Side-chain choices for a nanobody against ribosomal protein uL29

The problem with this site on large ribosomal subunit protein uL29, from Thermoprotei, is that its hydrophobic side chains sit among glutamates, lysines and arginines on a mostly helical surface. A binder has to cover the nonpolar parts while leaving those charges access to water or a partner.

Target sequence: MKADEIRKMNVEERLKKLEELRLELAKLRLQAKMGLLKDTARVKNIRRDIARILTVMNEERRKVKVKT

Starting nanobody: EVQLVESGGGVVQPGGSLRLSCAASGFTIRYANMYWYRQAAGIERELIASINYLGDTDYADSVKGRFTISRDNSENTMYLQMNSLRAEDTGLYYCVKVDFYSNSGGEFIREVHWGQGTLVTVSS

Predicted complex (target, then binder):
Amino acid sequence: MKADEIRKMNVEERLKKLEELRLELAKLRLQAKMGLLKDTARVKNIRRDIARILTVMNEERRKVKVKT
Amino acid sequence: EVQLVESGGGVVQPGGSLRLSCAASGFTIRYANMYWYRQAAGIERELIASINYLGDTDYADSVKGRFTISRDNSENTMYLQMNSLRAEDTGLYYCVKVDFYSNSGGEFIREVHWGQGTLVTVSS
Repeated sequence: MKADEIRKMNVEERLKKLEELRLELAKLRLQAKMGLLKDTARVKNIRRDIARILTVMNEERRKVKVKT
Repeated sequence: EVQLVESGGGVVQPGGSLRLSCAASGFTIRYANMYWYRQAAGIERELIASINYLGDTDYADSVKGRFTISRDNSENTMYLQMNSLRAEDTGLYYCVKVDFYSNSGGEFIREVHWGQGTLVTVSS
């Protein structure tokens, strides 16, 4: 997921996606502990996507102020 | 469709209290940037309180210590608790939601949604 794709999402969509990715990461970490994880690249990709969402949201925080 | 319905306005004596409600539909208030504005007759709208998706709050100096913004995510509703009311607090109070995204052409879009307002009158 690229930063430009994230910027096209509204605030609710970004936060829901972030929650989905965090839940999936927790599941994959449990699978790895049980010796069941097949797709280790997915863990790296999820971590990268989480970081990108957080970065985009931090960059745009200053733009959200309501003008009178 | 985003809808914001304010309620709880009325007539109150100076020093009294009111609690305003903003019932939201068409979005999840937990994830939203939300604001209270007010407008007295002949004056521009004034931002008085805000709450963001992290729960951070901010207030205009004119209402600090007297007003409290909050939300109930299970009811999809925002509140403004107004204490120690003064005559200058008289006005039409609006619930406001702000959203943003970039469109397919890369243009930053800021969407602002206003409710119809609820009237607060502080009179002796």

All structures and binding outcomes here are computed, and none has been checked by experiment. Numbering is sequential along each chain, with no antibody scheme applied.

In the starting model, the binder's CDR1 lies along the target helix from E12 to E19, and CDR2 reaches target L15, M57 and R61. CDR3 spans the target's R7 to V11 segment and its E60 to V66 stretch. Each round makes one or more replacements in the best design so far and is compared with it.

1. Y35P+L54T+D99T, applied to the starting nanobody, yields a far looser predicted binder. Beforehand, binder Y35 rests against target V66, binder L54 grazes target R61, and binder D99 contacts target N10 while hydrogen bonding to the V11 backbone. The variant cannot be placed reliably, and with all three CDRs changed, no single replacement can be blamed.

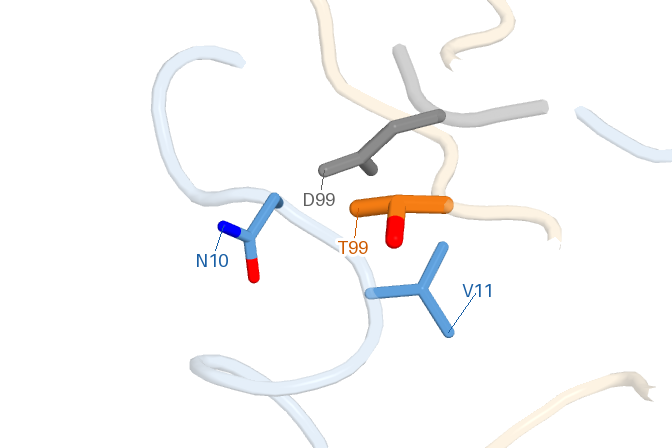
D99T beside target N10 and V11, with the old side chain gray, the new one orange and target residues blue. Only one of the repeated predictions is pictured each time, with dashes for its possible hydrogen bonds; the text counts only contacts that most of the models share.

2. With F100D, the binder is predicted to hold the target far less firmly. In CDR3, F100 bridges target V11, E60 and V64, and the aspartate version has no dependable binding geometry. Losing nonpolar cover for the valines while bringing a negative charge toward E60 is a likely cause.

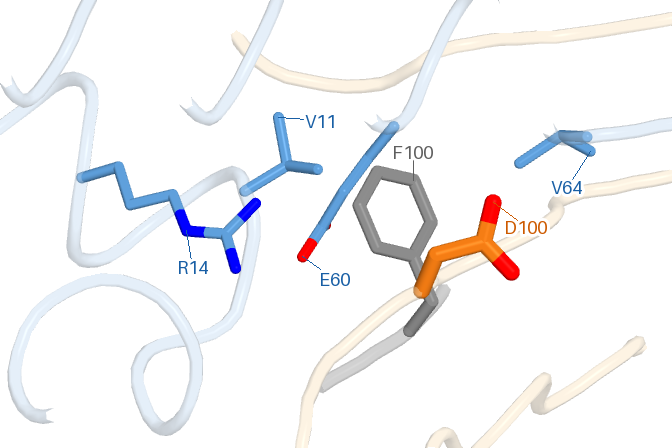
F100D among target V11, R14, E60 and V64.

3. As for N103W, it binds much more loosely in the prediction. This CDR3 asparagine only brushes target K8, yet the variant gives no convincing complex. That faint contact does not explain the loss, though a bulky indole might disturb the loop.

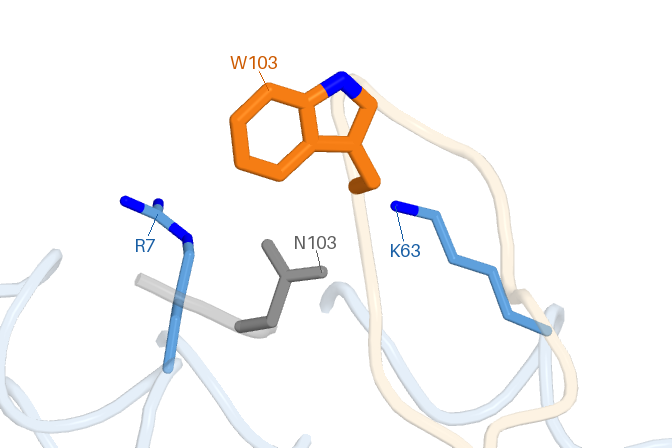
N103W laid onto the earlier design's pose, with target R7 and K63.

4. F100Y is a probable improvement in computed binding. Tyrosine keeps the ring's contacts with target V11, E60 and V64, and binder Y53 now also reaches target V11. A ring with a polar tip may suit this boundary between valines and charged residues, although no new hydrogen bond appears. F100Y is carried forward.

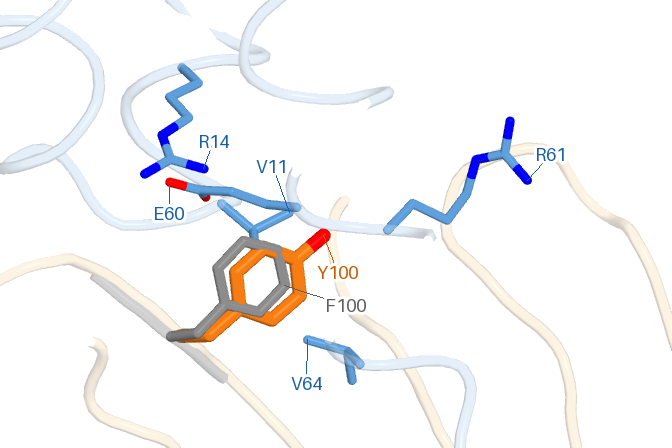
F100Y with target V11, R14, E60, R61 and V64.

5. The Y101Q variant's modelled grip is far looser than before. Binder Y101, in CDR3, lies against target N10, and with glutamine the binding mode becomes uncertain. Glutamine can still hydrogen bond, so the missing feature is probably the flat aromatic face.

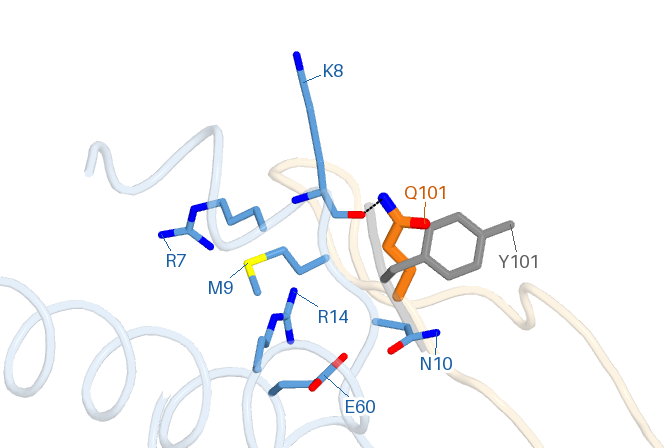
Y101Q near target R7, K8, M9, N10, R14 and E60.

6. F27N yields a much weaker predicted binder. F27 in CDR1 has only a glancing contact with target E12, and the variant has no trustworthy placement. The interface offers little explanation, but the phenylalanine may support the shape of CDR1 from within.

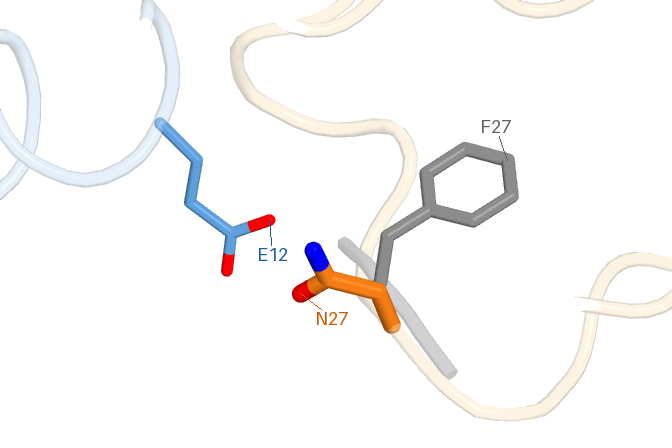
F27N superimposed on the earlier design's pose, beside target E12.

7. With Y53Q, the binder is expected to hold on far less firmly. Y53 in CDR2 covers target V11, L15 and M57, a hydrophobic patch shared between helices. The variant settles into no clear complex, plausibly because a flexible polar amide is poor cover for that patch.

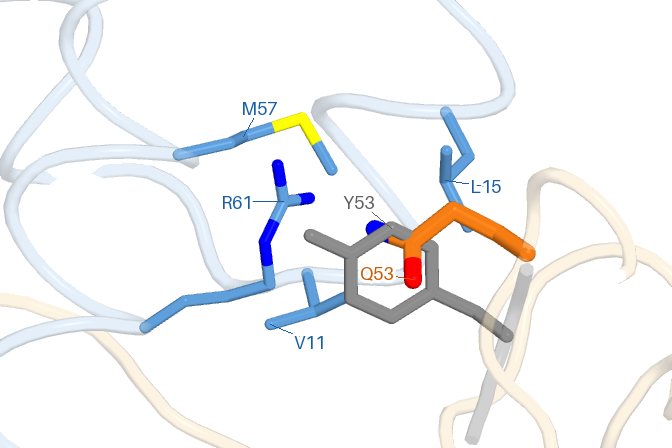
Y53Q facing target V11, L15, M57 and R61.

8. Regarding Y101W, the prediction is tighter binding. Tryptophan sits against target N10 just as tyrosine does, with no new partner. My reading is that the broader ring covers this target loop better, which also fits the loss with glutamine. Y101W joins F100Y in the best design so far.

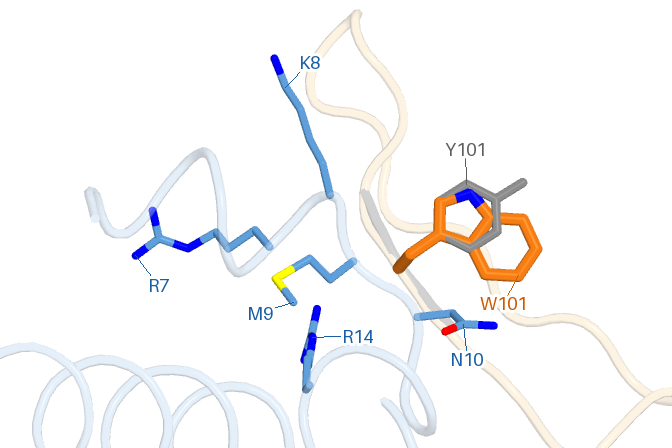
Y101W alongside target R7, K8, M9, N10 and R14.

9. F108L is a probable impairment of modelled binding. F108 in CDR3 lies across target E60, K63 and V64, whereas leucine retains only V64. Hydrophobicity alone seems insufficient, since the ring can also cover the methylene groups of the charged side chains.

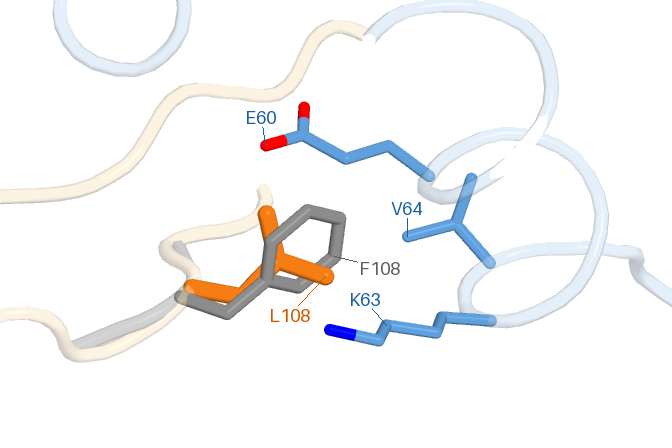
F108L against target E60, K63 and V64.

10. The F108W variant's predicted grip is much looser than before. Phenylalanine's contacts with target E60, K63 and V64 give way to an unresolved binding mode. Taken with leucine, this suggests a shape requirement at binder position 108, where an indole may be too large. F108 stays.

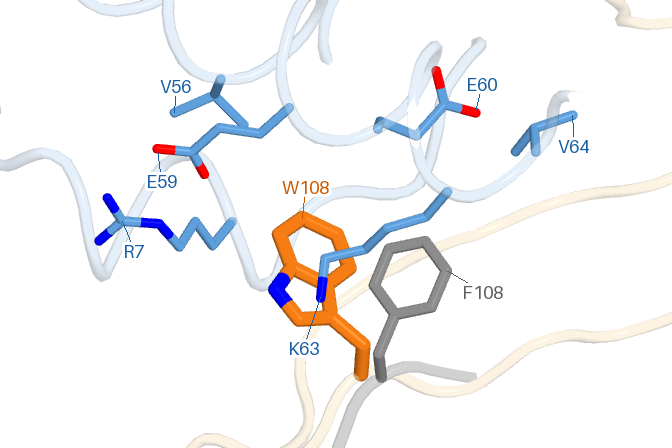
F108W with target R7, V56, E59, E60, K63 and V64.

11. L54D yields a tighter binder in the model. Neither residue at this CDR2 position touches the target consistently, so direct contacts do not explain the gain. Elsewhere, binder Y37 takes over from Y35 against target V66 and hydrogen bonds to its backbone, binder D99 adds nonpolar contact with target V11, and binder T28 loses its hydrogen bonds to target E12. Aspartate may simply suit an exposed spot near a basic target. L54D is kept.

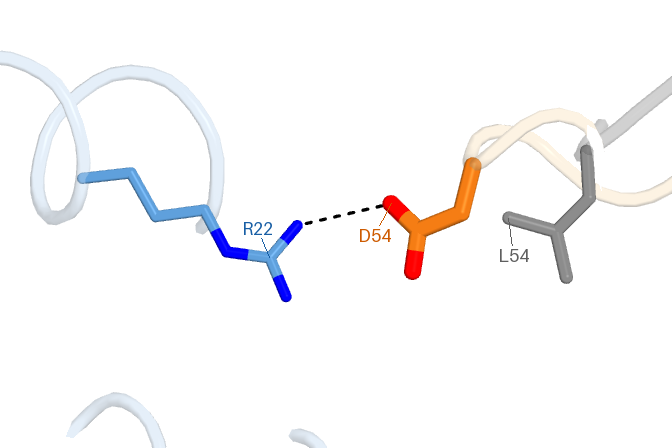
L54D shown with target R22.

12. With D99N+W101Y+V112M, the computed hold is far weaker. In the parent's CDR3, D99 hydrogen bonds to target N10 and the V11 backbone, W101 leans on target N10, and V112 meets target V66. No reliable complex emerges for the variant. Undoing round 8 and removing the aspartate's charge could both hurt, but these replacements cannot be separated here.

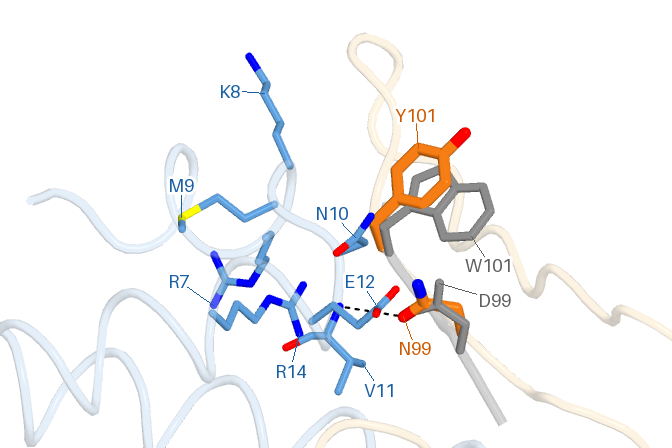
W101Y and D99N near target R7, K8, M9, N10, V11, E12 and R14.

13. As for Y53K, predicted binding is far looser. Binder Y53 now rests on target L15 and M57, and the lysine variant cannot be positioned with any certainty. As with glutamine, a polar end seems to suit this patch badly, and nearby target R61 may add repulsion.

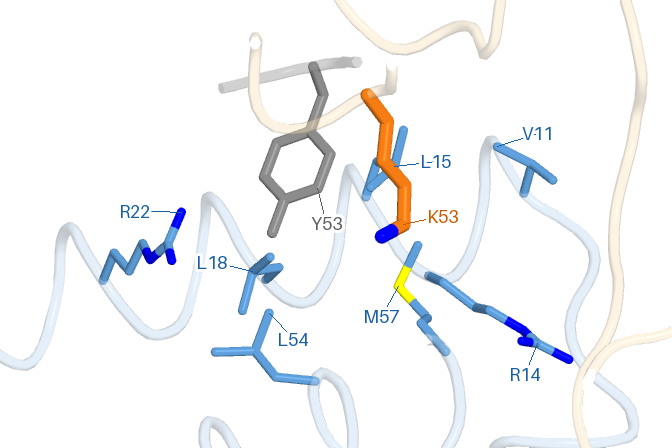
Y53K overlaid on the earlier design's pose, with target V11, R14, L15, L18, R22, L54 and M57.

14. Y31W is a probable wash for predicted binding. In CDR1, tryptophan covers the same target E12, L15, K16 and E19 but lacks tyrosine's hydrogen bond to E19, and binder W114 loses contact with target T68. The hydrogen bond may be dispensable, or the larger ring may compensate. Y31W is not carried forward.

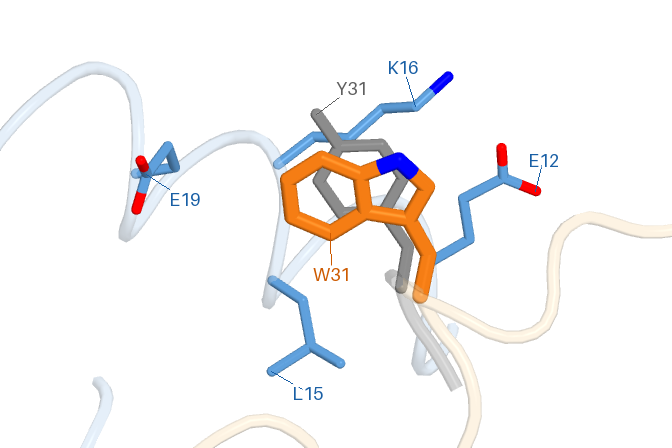
Y31W along target E12, L15, K16 and E19.

15. The S104P variant's modelled grip is about as tight as before. Serine and proline both just skim target K8, and binder W114 again parts from target T68. This CDR3 position apparently tolerates a restricted backbone without benefiting, so serine stays.

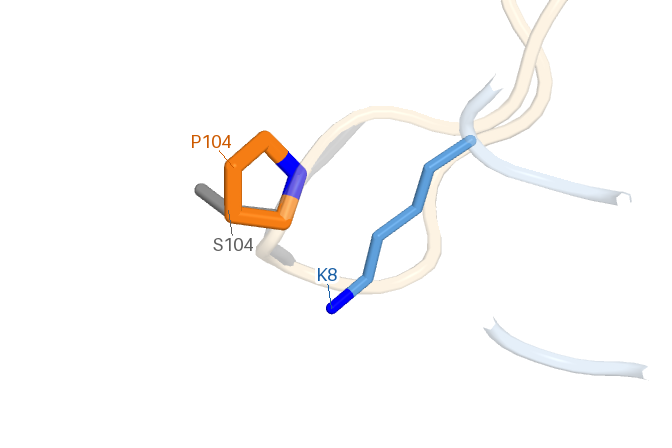
S104P next to target K8.

16. Y31F+R110L+V112K yields a tighter predicted binder. F31 keeps target E12, L15 and K16 but gives up E19. In CDR3, R110 touches target V64 and hydrogen bonds to the backbone of K63 and K65, whereas L110 lies against target V64, K67 and T68. Binder position 112 trades target V66 for light contact with K67 and T68. Elsewhere, binder Y35 and L47 gain target T68, and binder D54 forms a salt bridge with target R61, while binder Y37 releases target V66 and binder D99 loses nonpolar contact with target V11. The target's C-terminal tail seems to find a new seat, though no replacement earns the credit alone. All three are kept.

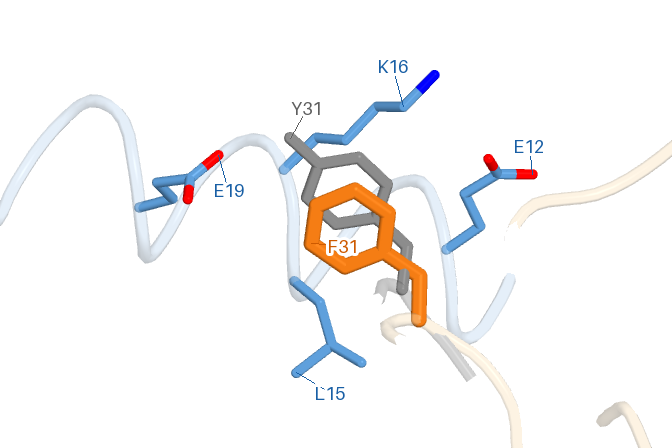
Y31F beside target E12, L15, K16 and E19.

17. With W101Y, the binder is predicted to hold less firmly. Tyrosine still meets target N10, but binder L110 slips off target T68. This agrees with round 8 in favoring the larger ring. The loss is milder than in round 12, suggesting that the other replacements there contribute, although the background differs.

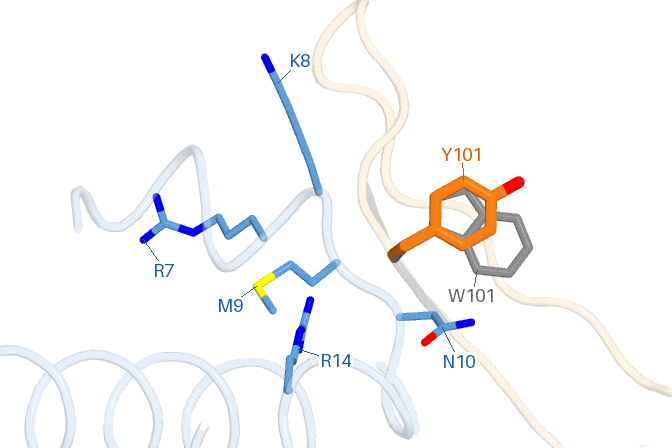
W101Y with target R7, K8, M9, N10 and R14.

18. Regarding Y35G, modelled binding is looser. Y35 in CDR1 supports target T68, while glycine makes no lasting contact. Binder L47 also loses target T68, and binder L110 loses target K67 and T68, so the ring probably forms part of a shared platform for the tail.

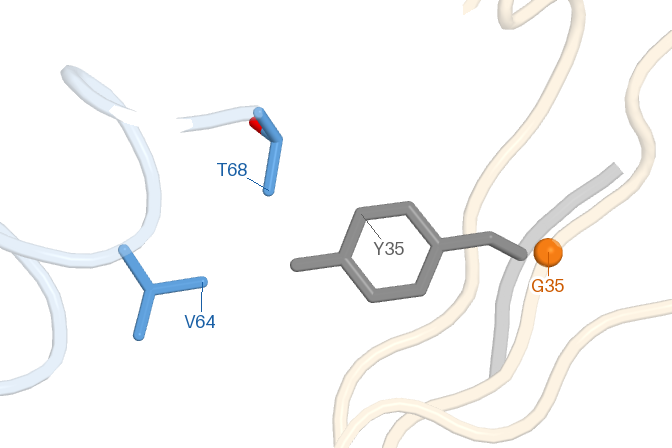
Y35G near target V64 and T68.

19. N33Y is a probable impairment of computed binding. In CDR1, tyrosine turns a marginal contact with target V11 into a fuller one. However, binder D54 loses its salt bridge to target R61, and binder L47 and L110 lose target T68. The extra bulk may shift the binder enough to outweigh the local gain.

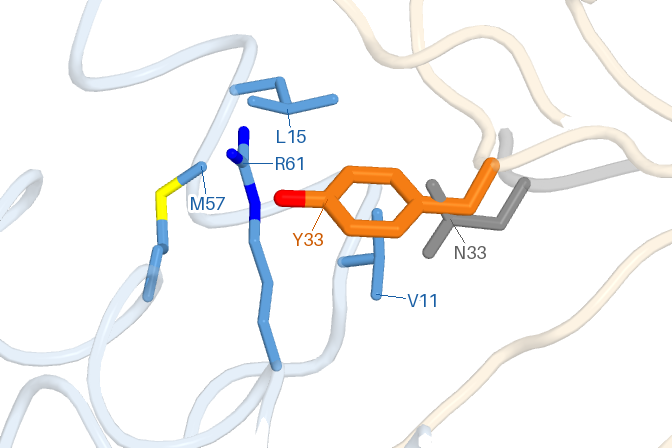
N33Y among target V11, L15, M57 and R61.

The best design overall comes from round 16 and carries Y31F+L54D+F100Y+Y101W+R110L+V112K. Its interface is modelled with confidence, and it is predicted to bind far better than the start.

Final sequence: EVQLVESGGGVVQPGGSLRLSCAASGFTIRFANMYWYRQAAGIERELIASINYDGDTDYADSVKGRFTISRDNSENTMYLQMNSLRAEDTGLYYCVKVDYWSNSGGEFILEKHWGQGTLVTVSS

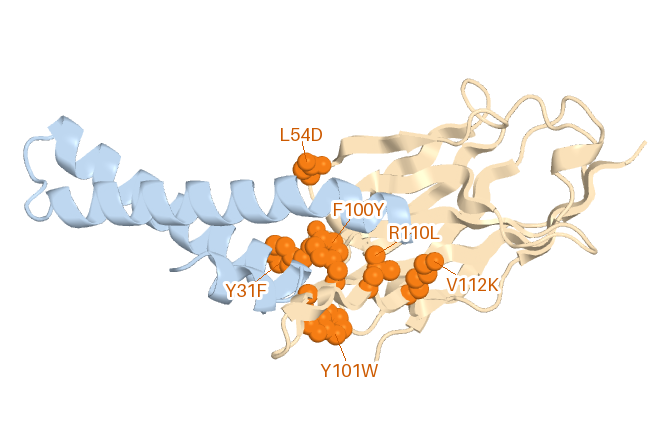
The whole final complex, with the target pale blue, the binder pale orange and side chains that differ from the start as orange spheres.

For this target, the predictions favor aromatic side chains matched to each spot. On the binder, that means tyrosine at 100 between target V11, R14, E60 and V64, tryptophan at 101 against target N10, tyrosine at 53 over target L15 and M57, and phenylalanine at 108 across target E60, K63, V64 and K67. Binder position 31 appears more forgiving about which ring it presents.

Around those rings, the favored model pairs binder R30 with target E19 and binder D54 with target R61, while binder D99 hydrogen bonds to target N10 and V11. Binder Y35, Y37, L47, V98 and L110 cradle the target's tail at T68. Several of these roles rest on modelled contacts alone.

The predictions argue against trading the rings at binder positions 27, 53, 100 or 101 for nonaromatic polar residues, or stripping the side chain from 35. They also discourage adding bulk indiscriminately: tryptophan helps at 101, but is best avoided at 103 and 108, as is tyrosine at 33.